Fitting an antibody to a bacterial integrase DNA-binding domain

A surface that mixes charged side chains with exposed hydrophobic ones poses a chemical problem: a binder must cover the oily parts without stranding polar groups away from water. The target here, a bacterial integrase DNA-binding domain-containing protein, presented such a surface to an antibody Fv.

Target sequence: MLLQVARTTKPLTNIEVKQAKPKAKEFNLSDGDGLSLKVKPNSSKLWFFNYYRPHSKKRANLSFGSFPEIPLAQARSKRLDARGF

Starting antibody: VH: EVQLVESGGDLVKPGGSLKLSCAASGFTFSKRWMSWVRQTPDKRLEWVATISRLSTLIYYPDSVKGRFTISRDNAKNTLYLQMSSLKSEDSAMYYCARIKYRGFYPFDYWGQGTLVTVSA VL: DIVMTQSPSSLTVTAGEKVTMSCTSSQSLYSSDQDDELLTWYQQKPGQPPKVLIYWADIRDSGVPDRFTGSGSGTDFTLTISSVQAEDLAVYYCQNNNIYRITFGGGTKLELK

A model of the two together, with the target as the first chain:
Amino acid sequence: MLLQVARTTKPLTNIEVKQAKPKAKEFNLSDGDGLSLKVKPNSSKLWFFNYYRPHSKKRANLSFGSFPEIPLAQARSKRLDARGF
Amino acid sequence: EVQLVESGGDLVKPGGSLKLSCAASGFTFSKRWMSWVRQTPDKRLEWVATISRLSTLIYYPDSVKGRFTISRDNAKNTLYLQMSSLKSEDSAMYYCARIKYRGFYPFDYWGQGTLVTVSA
Amino acid sequence: DIVMTQSPSSLTVTAGEKVTMSCTSSQSLYSSDQDDELLTWYQQKPGQPPKVLIYWADIRDSGVPDRFTGSGSGTDFTLTISSVQAEDLAVYYCQNNNIYRITFGGGTKLELK
Repeated sequence: MLLQVARTTKPLTNIEVKQAKPKAKEFNLSDGDGLSLKVKPNSSKLWFFNYYRPHSKKRANLSFGSFPEIPLAQARSKRLDARGF
Repeated sequence: EVQLVESGGDLVKPGGSLKLSCAASGFTFSKRWMSWVRQTPDKRLEWVATISRLSTLIYYPDSVKGRFTISRDNAKNTLYLQMSSLKSEDSAMYYCARIKYRGFYPFDYWGQGTLVTVSA
Repeated sequence: DIVMTQSPSSLTVTAGEKVTMSCTSSQSLYSSDQDDELLTWYQQKPGQPPKVLIYWADIRDSGVPDRFTGSGSGTDFTLTISSVQAEDLAVYYCQNNNIYRITFGGGTKLELK
């Protein structure tokens, strides 16, 4: 019998986004499929979409704005828009 | 062949309104970000508006914000620019432009333009 | 806004000459989010709309002849035409390609003797 250790990135919840606390260094919370929330030490929460640049191995980011001005559902809509490339 | 055909340019009085259209063909319009860019009589180029493929990301310079509205109808392969409160400095050739992939990429195809003249 | 300044405003050269033209920005065009320089060069021939030559400072768009080269970083950028040909008669524009505040330079007009 093999023990399986499965780790899946679950989508964020509205509670997780709202209650995320700043740390000494900035960090990201992933919603999957390129969308993440960057939490800065000053408590700012910024939505970013990470994507591969066409014709290159480099990754890049597109800002969708700040939480709470842009709630999770709207950020996901912007991800759908930006991914349809 | 890629084509962008602008229409709706006209002579209007200051304070007037005008709606420009851009008919797109030869590519999958619903997968491309689109922009309006204008060229003034002295040949300077000015960016006017950008819209993402599903209209959830829209950007304007301060000079037109609140007066102009970019929109698109993906079922009709058409880009629009609704202009209001027109000023003499809005007189220009208005180009419909396609973005190569998504934001931060160049305008990789431009139409022939439609002329807007704002004059008393 | 980021002011884009092009120099010279016009150039007159003989076919076969090497041409350089300059574009400077009031702020750095390096984007850490894109990890690149957000500078684009366009060519506008008489009676035609602009056409992209070079984007992100040094990437030649597909179909653009090898004689066109972009270089530079930060606030200082150069477009070079290694051997000017008759069909290169045009106005050349640089563009800050920051999607939040796109701005263009005033253009450099290339004329042939």

All structures and binding outcomes here were predicted by computer, and none was measured. Antibody residues are labelled heavy or light and numbered sequentially along each chain; unlabelled residues belong to the target. Each design was built on and compared with the reference, the best design so far, initially the starting antibody.

Carrying heavy S52N and R53S, the complex appeared far less stable in prediction than the reference. Heavy Ser52 had hydrogen-bonded to Asp81, and heavy Arg53 to the backbone of Leu80, Asp81 and Gly84. No reliable pose emerged, so disruption of these bonds was only an inference.

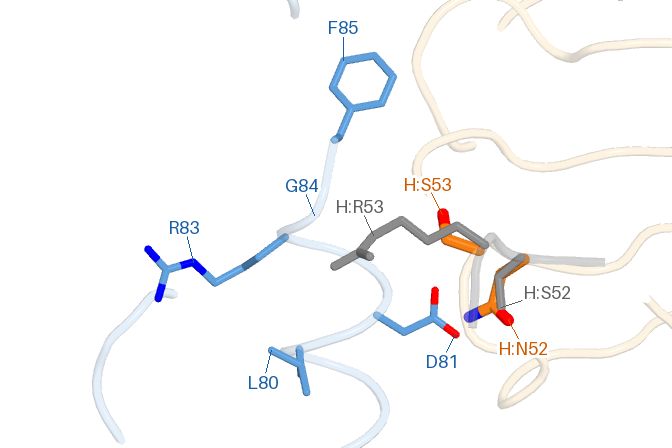
Heavy S52N and R53S overlaid on the earlier pose near Leu80, Asp81 and Gly84, with old side chains gray, new ones orange and target residues blue. Throughout, dashed lines are the polar contacts of just the one model drawn; only those that persist from model to model count as bonds in the text.

Once light D35S and N97D were introduced, the antibody became a tighter predicted binder and the new reference. Light Asp35 had bonded to Lys58 through its backbone; serine packed against Lys58 and hydrogen-bonded to the Arg59 backbone, as a hydroxyl donor can. Light position 97 made no lasting contact either way, though an indirect contribution remained possible.

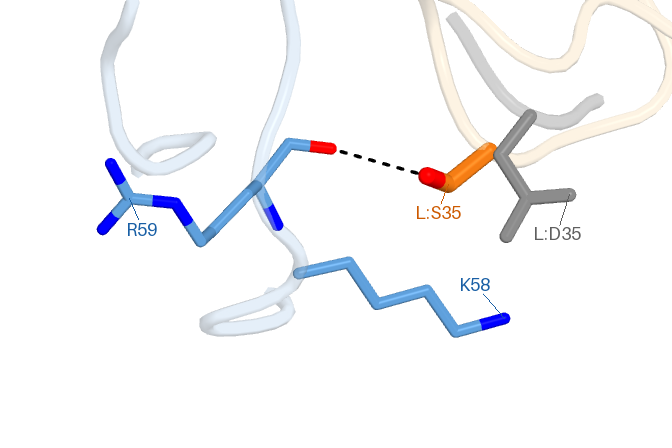
Light D35S beside Lys58 and Arg59.

Heavy L54K and Y101W, compared with the reference, produced much looser predicted binding. The lysine lost leucine's packing on Leu80, and the tryptophan kept Pro54 but lost Phe85. Hydrogen bonds to Asp81, Tyr51 and Arg59 disappeared elsewhere, suggesting a wider disturbance.

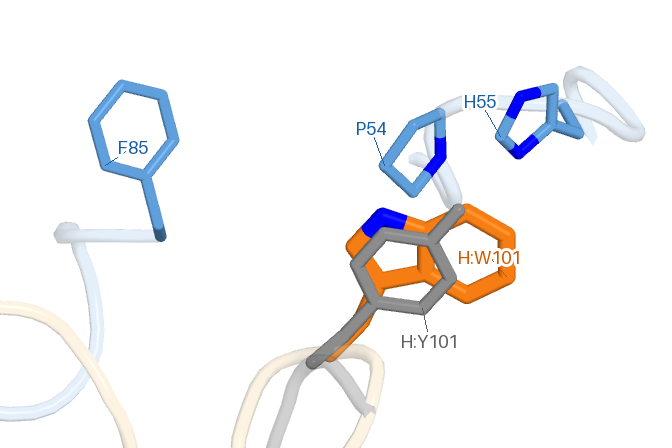
Heavy Y101W beside Pro54, His55 and Phe85.

With heavy Y101F and light D36N, predicted affinity went sharply down. The phenylalanine traded Phe85 for His55. Light Asp36 had formed a salt bridge with Arg53, whereas neutral asparagine only grazed Lys58, so the missing charge was a plausible cause.

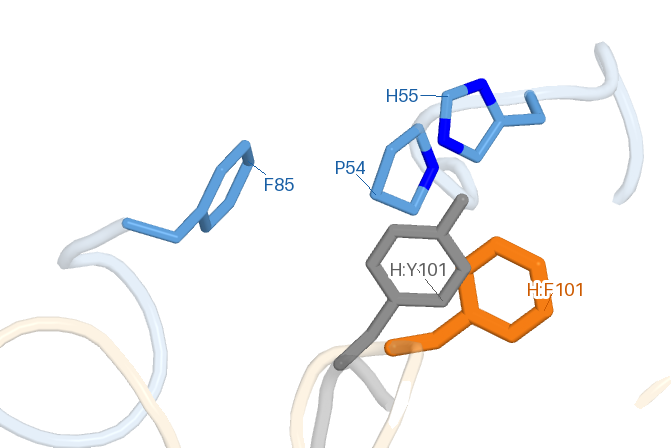
Heavy Y101F beside Pro54, His55 and Phe85.

The likely effect of heavy L54F and F104V was weaker predicted binding. Heavy position 54 again lost Leu80, and valine gave up the ring's packing on Leu62, merely brushing Tyr51. Staying hydrophobic was apparently insufficient when shape changed.

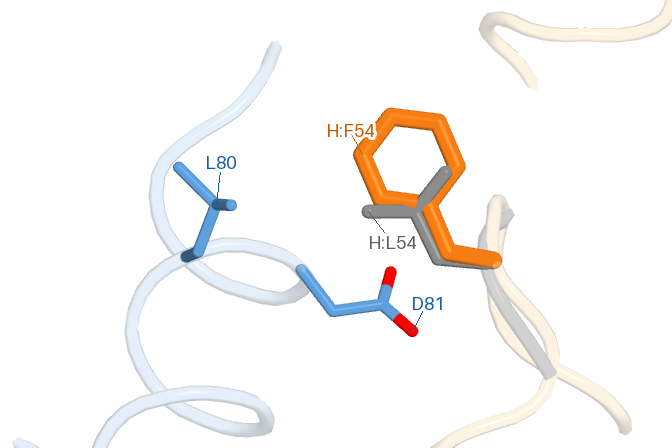
Heavy L54F beside Leu80 and Asp81.

Carrying heavy L57K and light D33E, the modelled complex appeared far less stable. Heavy Leu57 had rested against Phe64 and Lys78, and light Asp33 had paired backbones with Asn61. A positive charge beside Lys78 may have been unwelcome, but the pose was too uncertain to tell.

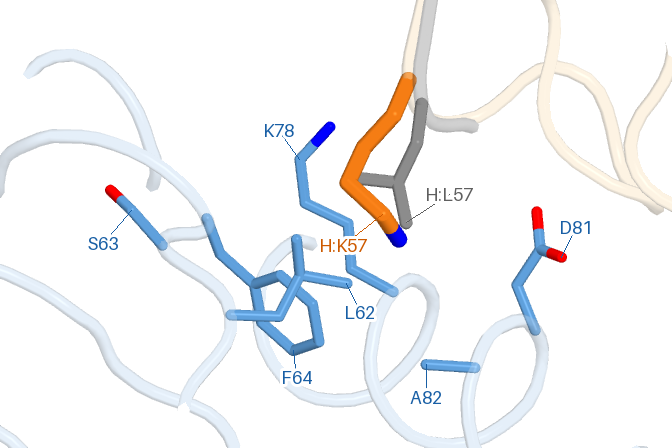
Heavy L57K overlaid on the earlier pose near Phe64 and Lys78.

Once heavy L57Y and Y59K were introduced, the antibody became a much weaker predicted binder. The new tyrosine lost leucine's packing on Phe64 and Lys78, while the lysine gave up faint contacts with Leu62 and Ser63. Both replacements of heavy Leu57 were consistent with a preference for a compact hydrophobic group.

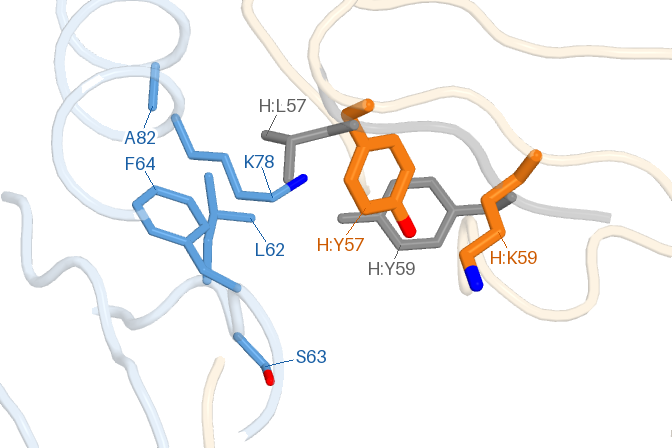
Heavy L57Y and Y59K near Leu62, Ser63, Phe64 and Lys78.

Heavy W33F and R53K produced looser computed binding than the reference. The smaller ring no longer packed on Leu62. Lysine still bonded to the target backbone, exchanging Leu80 for Arg83, but lost arginine's packing on Gly84. Either loss could have mattered.

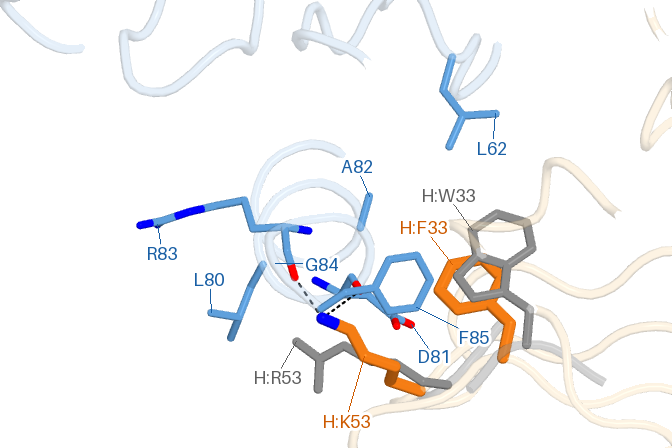
Heavy W33F and R53K near Leu62, Asp81 and Gly84.

For heavy R53K with R102F, predicted affinity fell. The lysine again shifted its bonding, while phenylalanine kept heavy Arg102's contact with Tyr51 but not Phe85. Preserving charge at heavy position 53 perhaps could not replace arginine's broad, hydrogen-bonding tip.

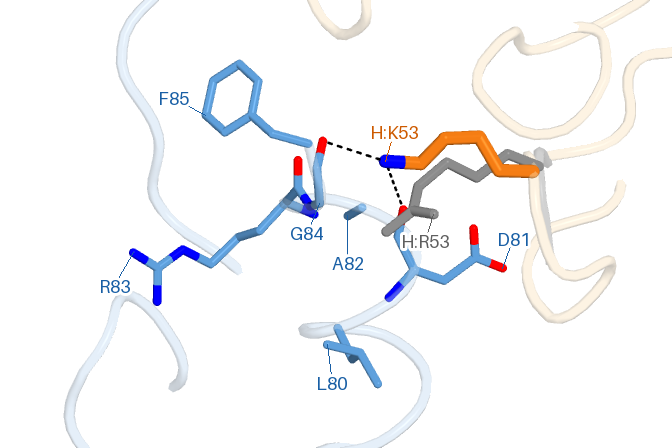
Heavy R53K beside Leu80, Asp81, Arg83 and Gly84.

The expected effect of heavy R53L and Y101I was far weaker binding. Leucine kept the main-chain bond to Asp81, but its side chain could not donate arginine's hydrogen bonds. Isoleucine exchanged Phe85 for His55, and heavy Phe104 moved from Leu62 to Arg53.

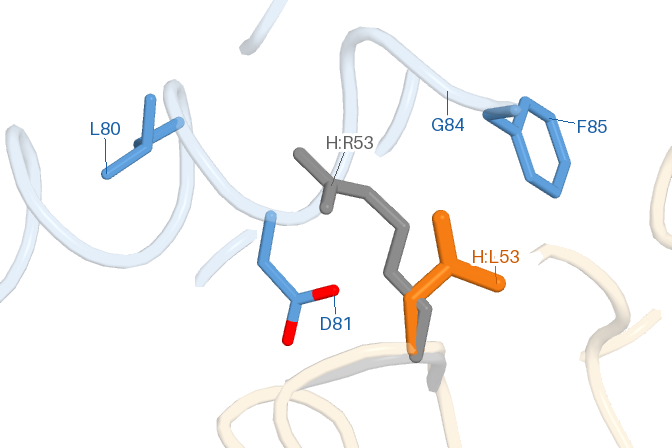
Heavy R53L beside Leu80, Asp81 and Gly84.

Carrying heavy Y101F and R102E, the complex was predicted to be less stable. The phenylalanine again traded Phe85 for His55, and glutamate kept Phe85 but lost Tyr51. Its shorter reach or reversed charge may have contributed.

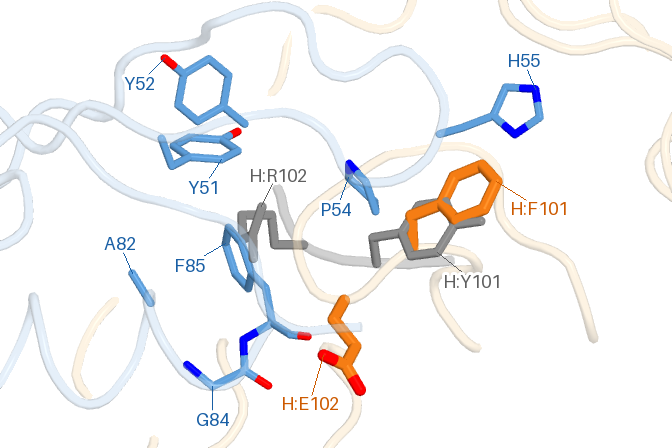
Heavy Y101F and R102E near Tyr51, Pro54, His55 and Phe85.

Once heavy Y101F and light Y100F were introduced, the antibody became a weaker predicted binder. Each mutation removed a hydroxyl. Light Tyr100 had hydrogen-bonded to the Ser63 backbone, where phenylalanine could only pack, and heavy Phe101 kept Pro54 but lost Phe85. Bonds to Asp81, Asn61 and Tyr51 also vanished elsewhere.

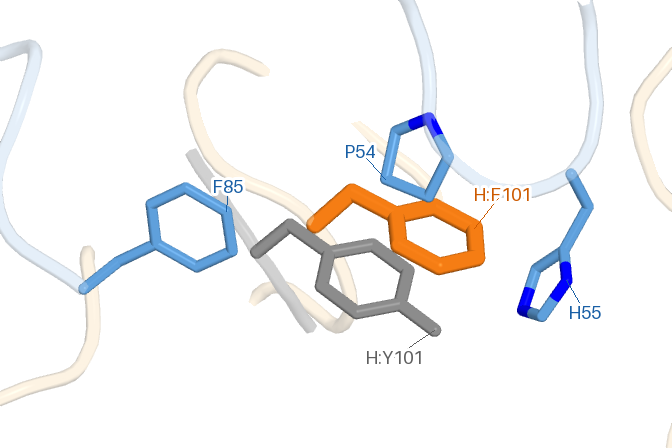
Heavy Y101F with Pro54, His55 and Phe85.

Heavy G103F and Y105S produced tighter predicted binding, and this design became the reference. Glycine had scarcely reached Tyr51, whereas phenylalanine lay against Phe49, Tyr51, Leu62 and Ala82. Serine gave up tyrosine's contact with Pro54, which light Trp56 picked up. Covering the hydrophobic patch probably outweighed the losses, including heavy Trp33's packing on Leu62, although neither mutation was tested alone.

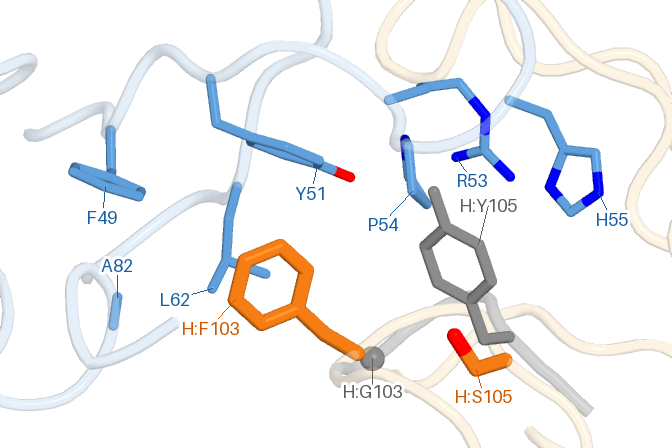
Heavy G103F and Y105S near Phe49, Tyr51, Pro54, Leu62 and Ala82.

With heavy Y101D and light D33N, predicted affinity went up, and both were carried into a new reference. The aspartate kept Pro54 but lost His55, the asparagine preserved the backbone pairing with Asn61, and light Tyr100 gained packing on Ser63. These small changes did not clearly explain the gain.

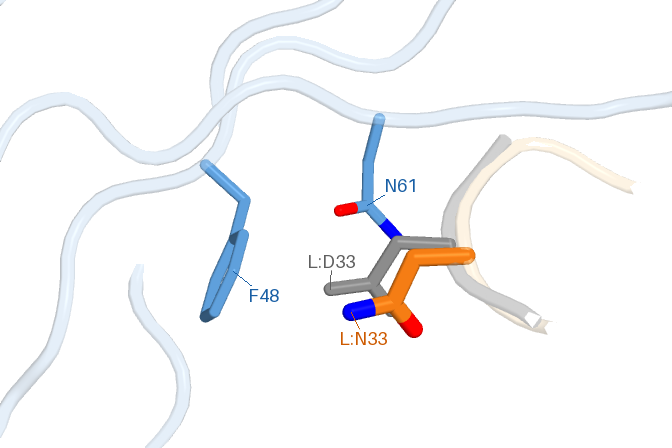
Light D33N beside Phe48 and Asn61.

The likely effect of heavy T56S and Y59F was weaker modelled binding. Serine kept threonine's hydrogen bonds but lost packing on Ser77, plausibly for want of the methyl group, and heavy Leu54 lost Leu80. Heavy position 59 remained only faintly in contact.

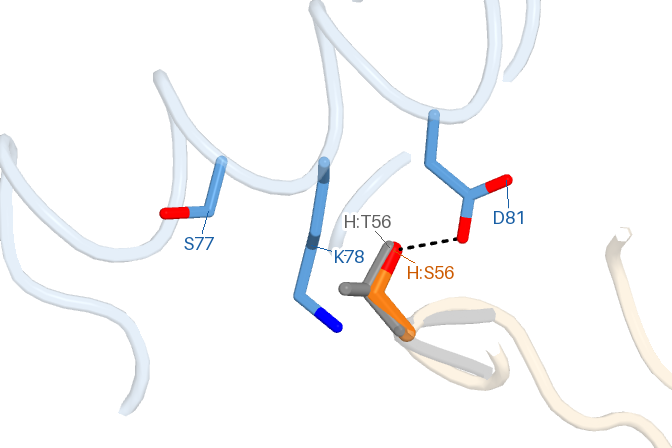
Heavy T56S beside Ser77, Lys78 and Asp81.

Carrying heavy S52H and light D36Q, the computed complex appeared far less stable. Heavy Ser52 had bonded to Asp81, and light Asp36 to Arg53 and His55. No trustworthy pose was obtained, but crowding near Asp81 and a lost salt bridge would fit the earlier mutations at these positions too.

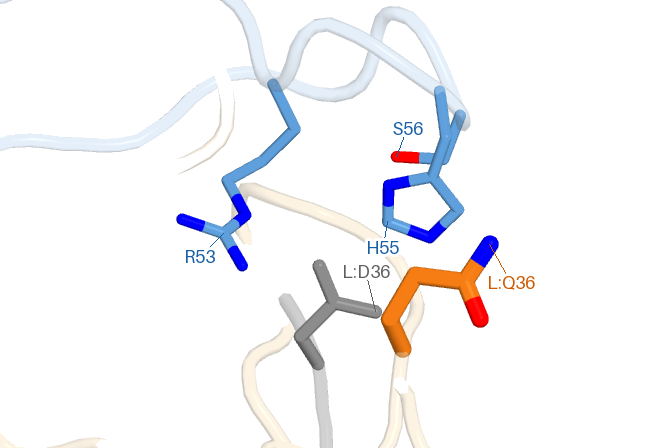
Light D36Q overlaid on the earlier pose near Arg53, His55 and Ser56.

Once heavy S55K and F103W were introduced, the antibody became a weaker predicted binder. Lysine retained the backbone bond to Asp81. Tryptophan covered the same patch as phenylalanine and added a hydrogen bond to Tyr51, but the backbones of heavy positions 103 and 104 released Arg53. The larger ring may have displaced the loop.

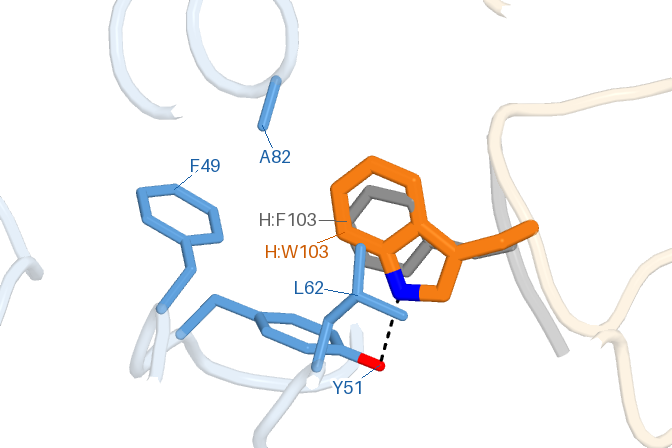
Heavy F103W among Phe49, Tyr51, Leu62 and Ala82.

Heavy Y59R and F103W produced far looser predicted binding than the reference. Arginine only grazed Ser63, tryptophan again lacked the backbone bond to Arg53, and packing on Ser77, Pro54 and His55 was lost elsewhere. The deeper drop with the same tryptophan suggested that the accompanying mutation mattered.

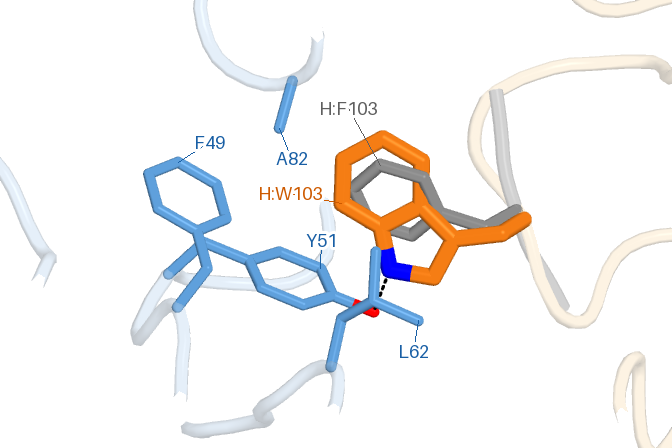
Heavy F103W beside Phe49, Tyr51, Leu62 and Ala82.

The best design combined heavy Y101D, G103F and Y105S with light D33N, D35S and N97D. Its predicted binding was far better than the starting antibody's, and its interface was modelled with confidence.

Final antibody: VH: EVQLVESGGDLVKPGGSLKLSCAASGFTFSKRWMSWVRQTPDKRLEWVATISRLSTLIYYPDSVKGRFTISRDNAKNTLYLQMSSLKSEDSAMYYCARIKDRFFSPFDYWGQGTLVTVSA VL: DIVMTQSPSSLTVTAGEKVTMSCTSSQSLYSSNQSDELLTWYQQKPGQPPKVLIYWADIRDSGVPDRFTGSGSGTDFTLTISSVQAEDLAVYYCQNDNIYRITFGGGTKLELK

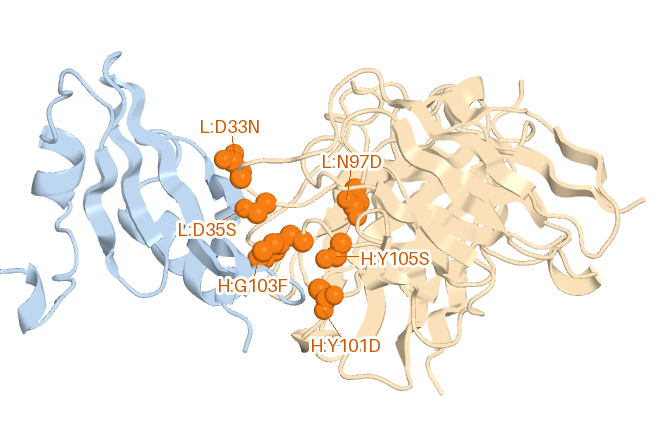
The final complex, with the target pale blue, the antibody pale orange and mutated side chains as orange spheres.

The predictions favored a binder that surrounded Asp81 with hydrogen bonds from heavy positions 52 to 56, keeping small Ser52, long Arg53 and branched Thr56 in that heavy loop. Heavy Leu54 and heavy Leu57 supplied aliphatic packing alongside. The patch of Phe49, Tyr51, Leu62 and Ala82 suited phenylalanine at heavy position 103, flanked by heavy Arg102 and heavy Phe104, while heavy position 101 did not need a ring.

On the light chain, the predictions favored backbone pairing from light Asn33, a small hydroxyl at light Ser35, the negative charge of light Asp36 facing Arg53, and the hydroxyl of light Tyr100 reaching Ser63. They disfavored designs that enlarged heavy Ser52 or heavy Phe103, replaced heavy Arg53, neutralized light Asp36, or added positive charge at heavy positions 54, 55, 57 or 59. Because mutations always came in pairs, each single-position preference remained an inference.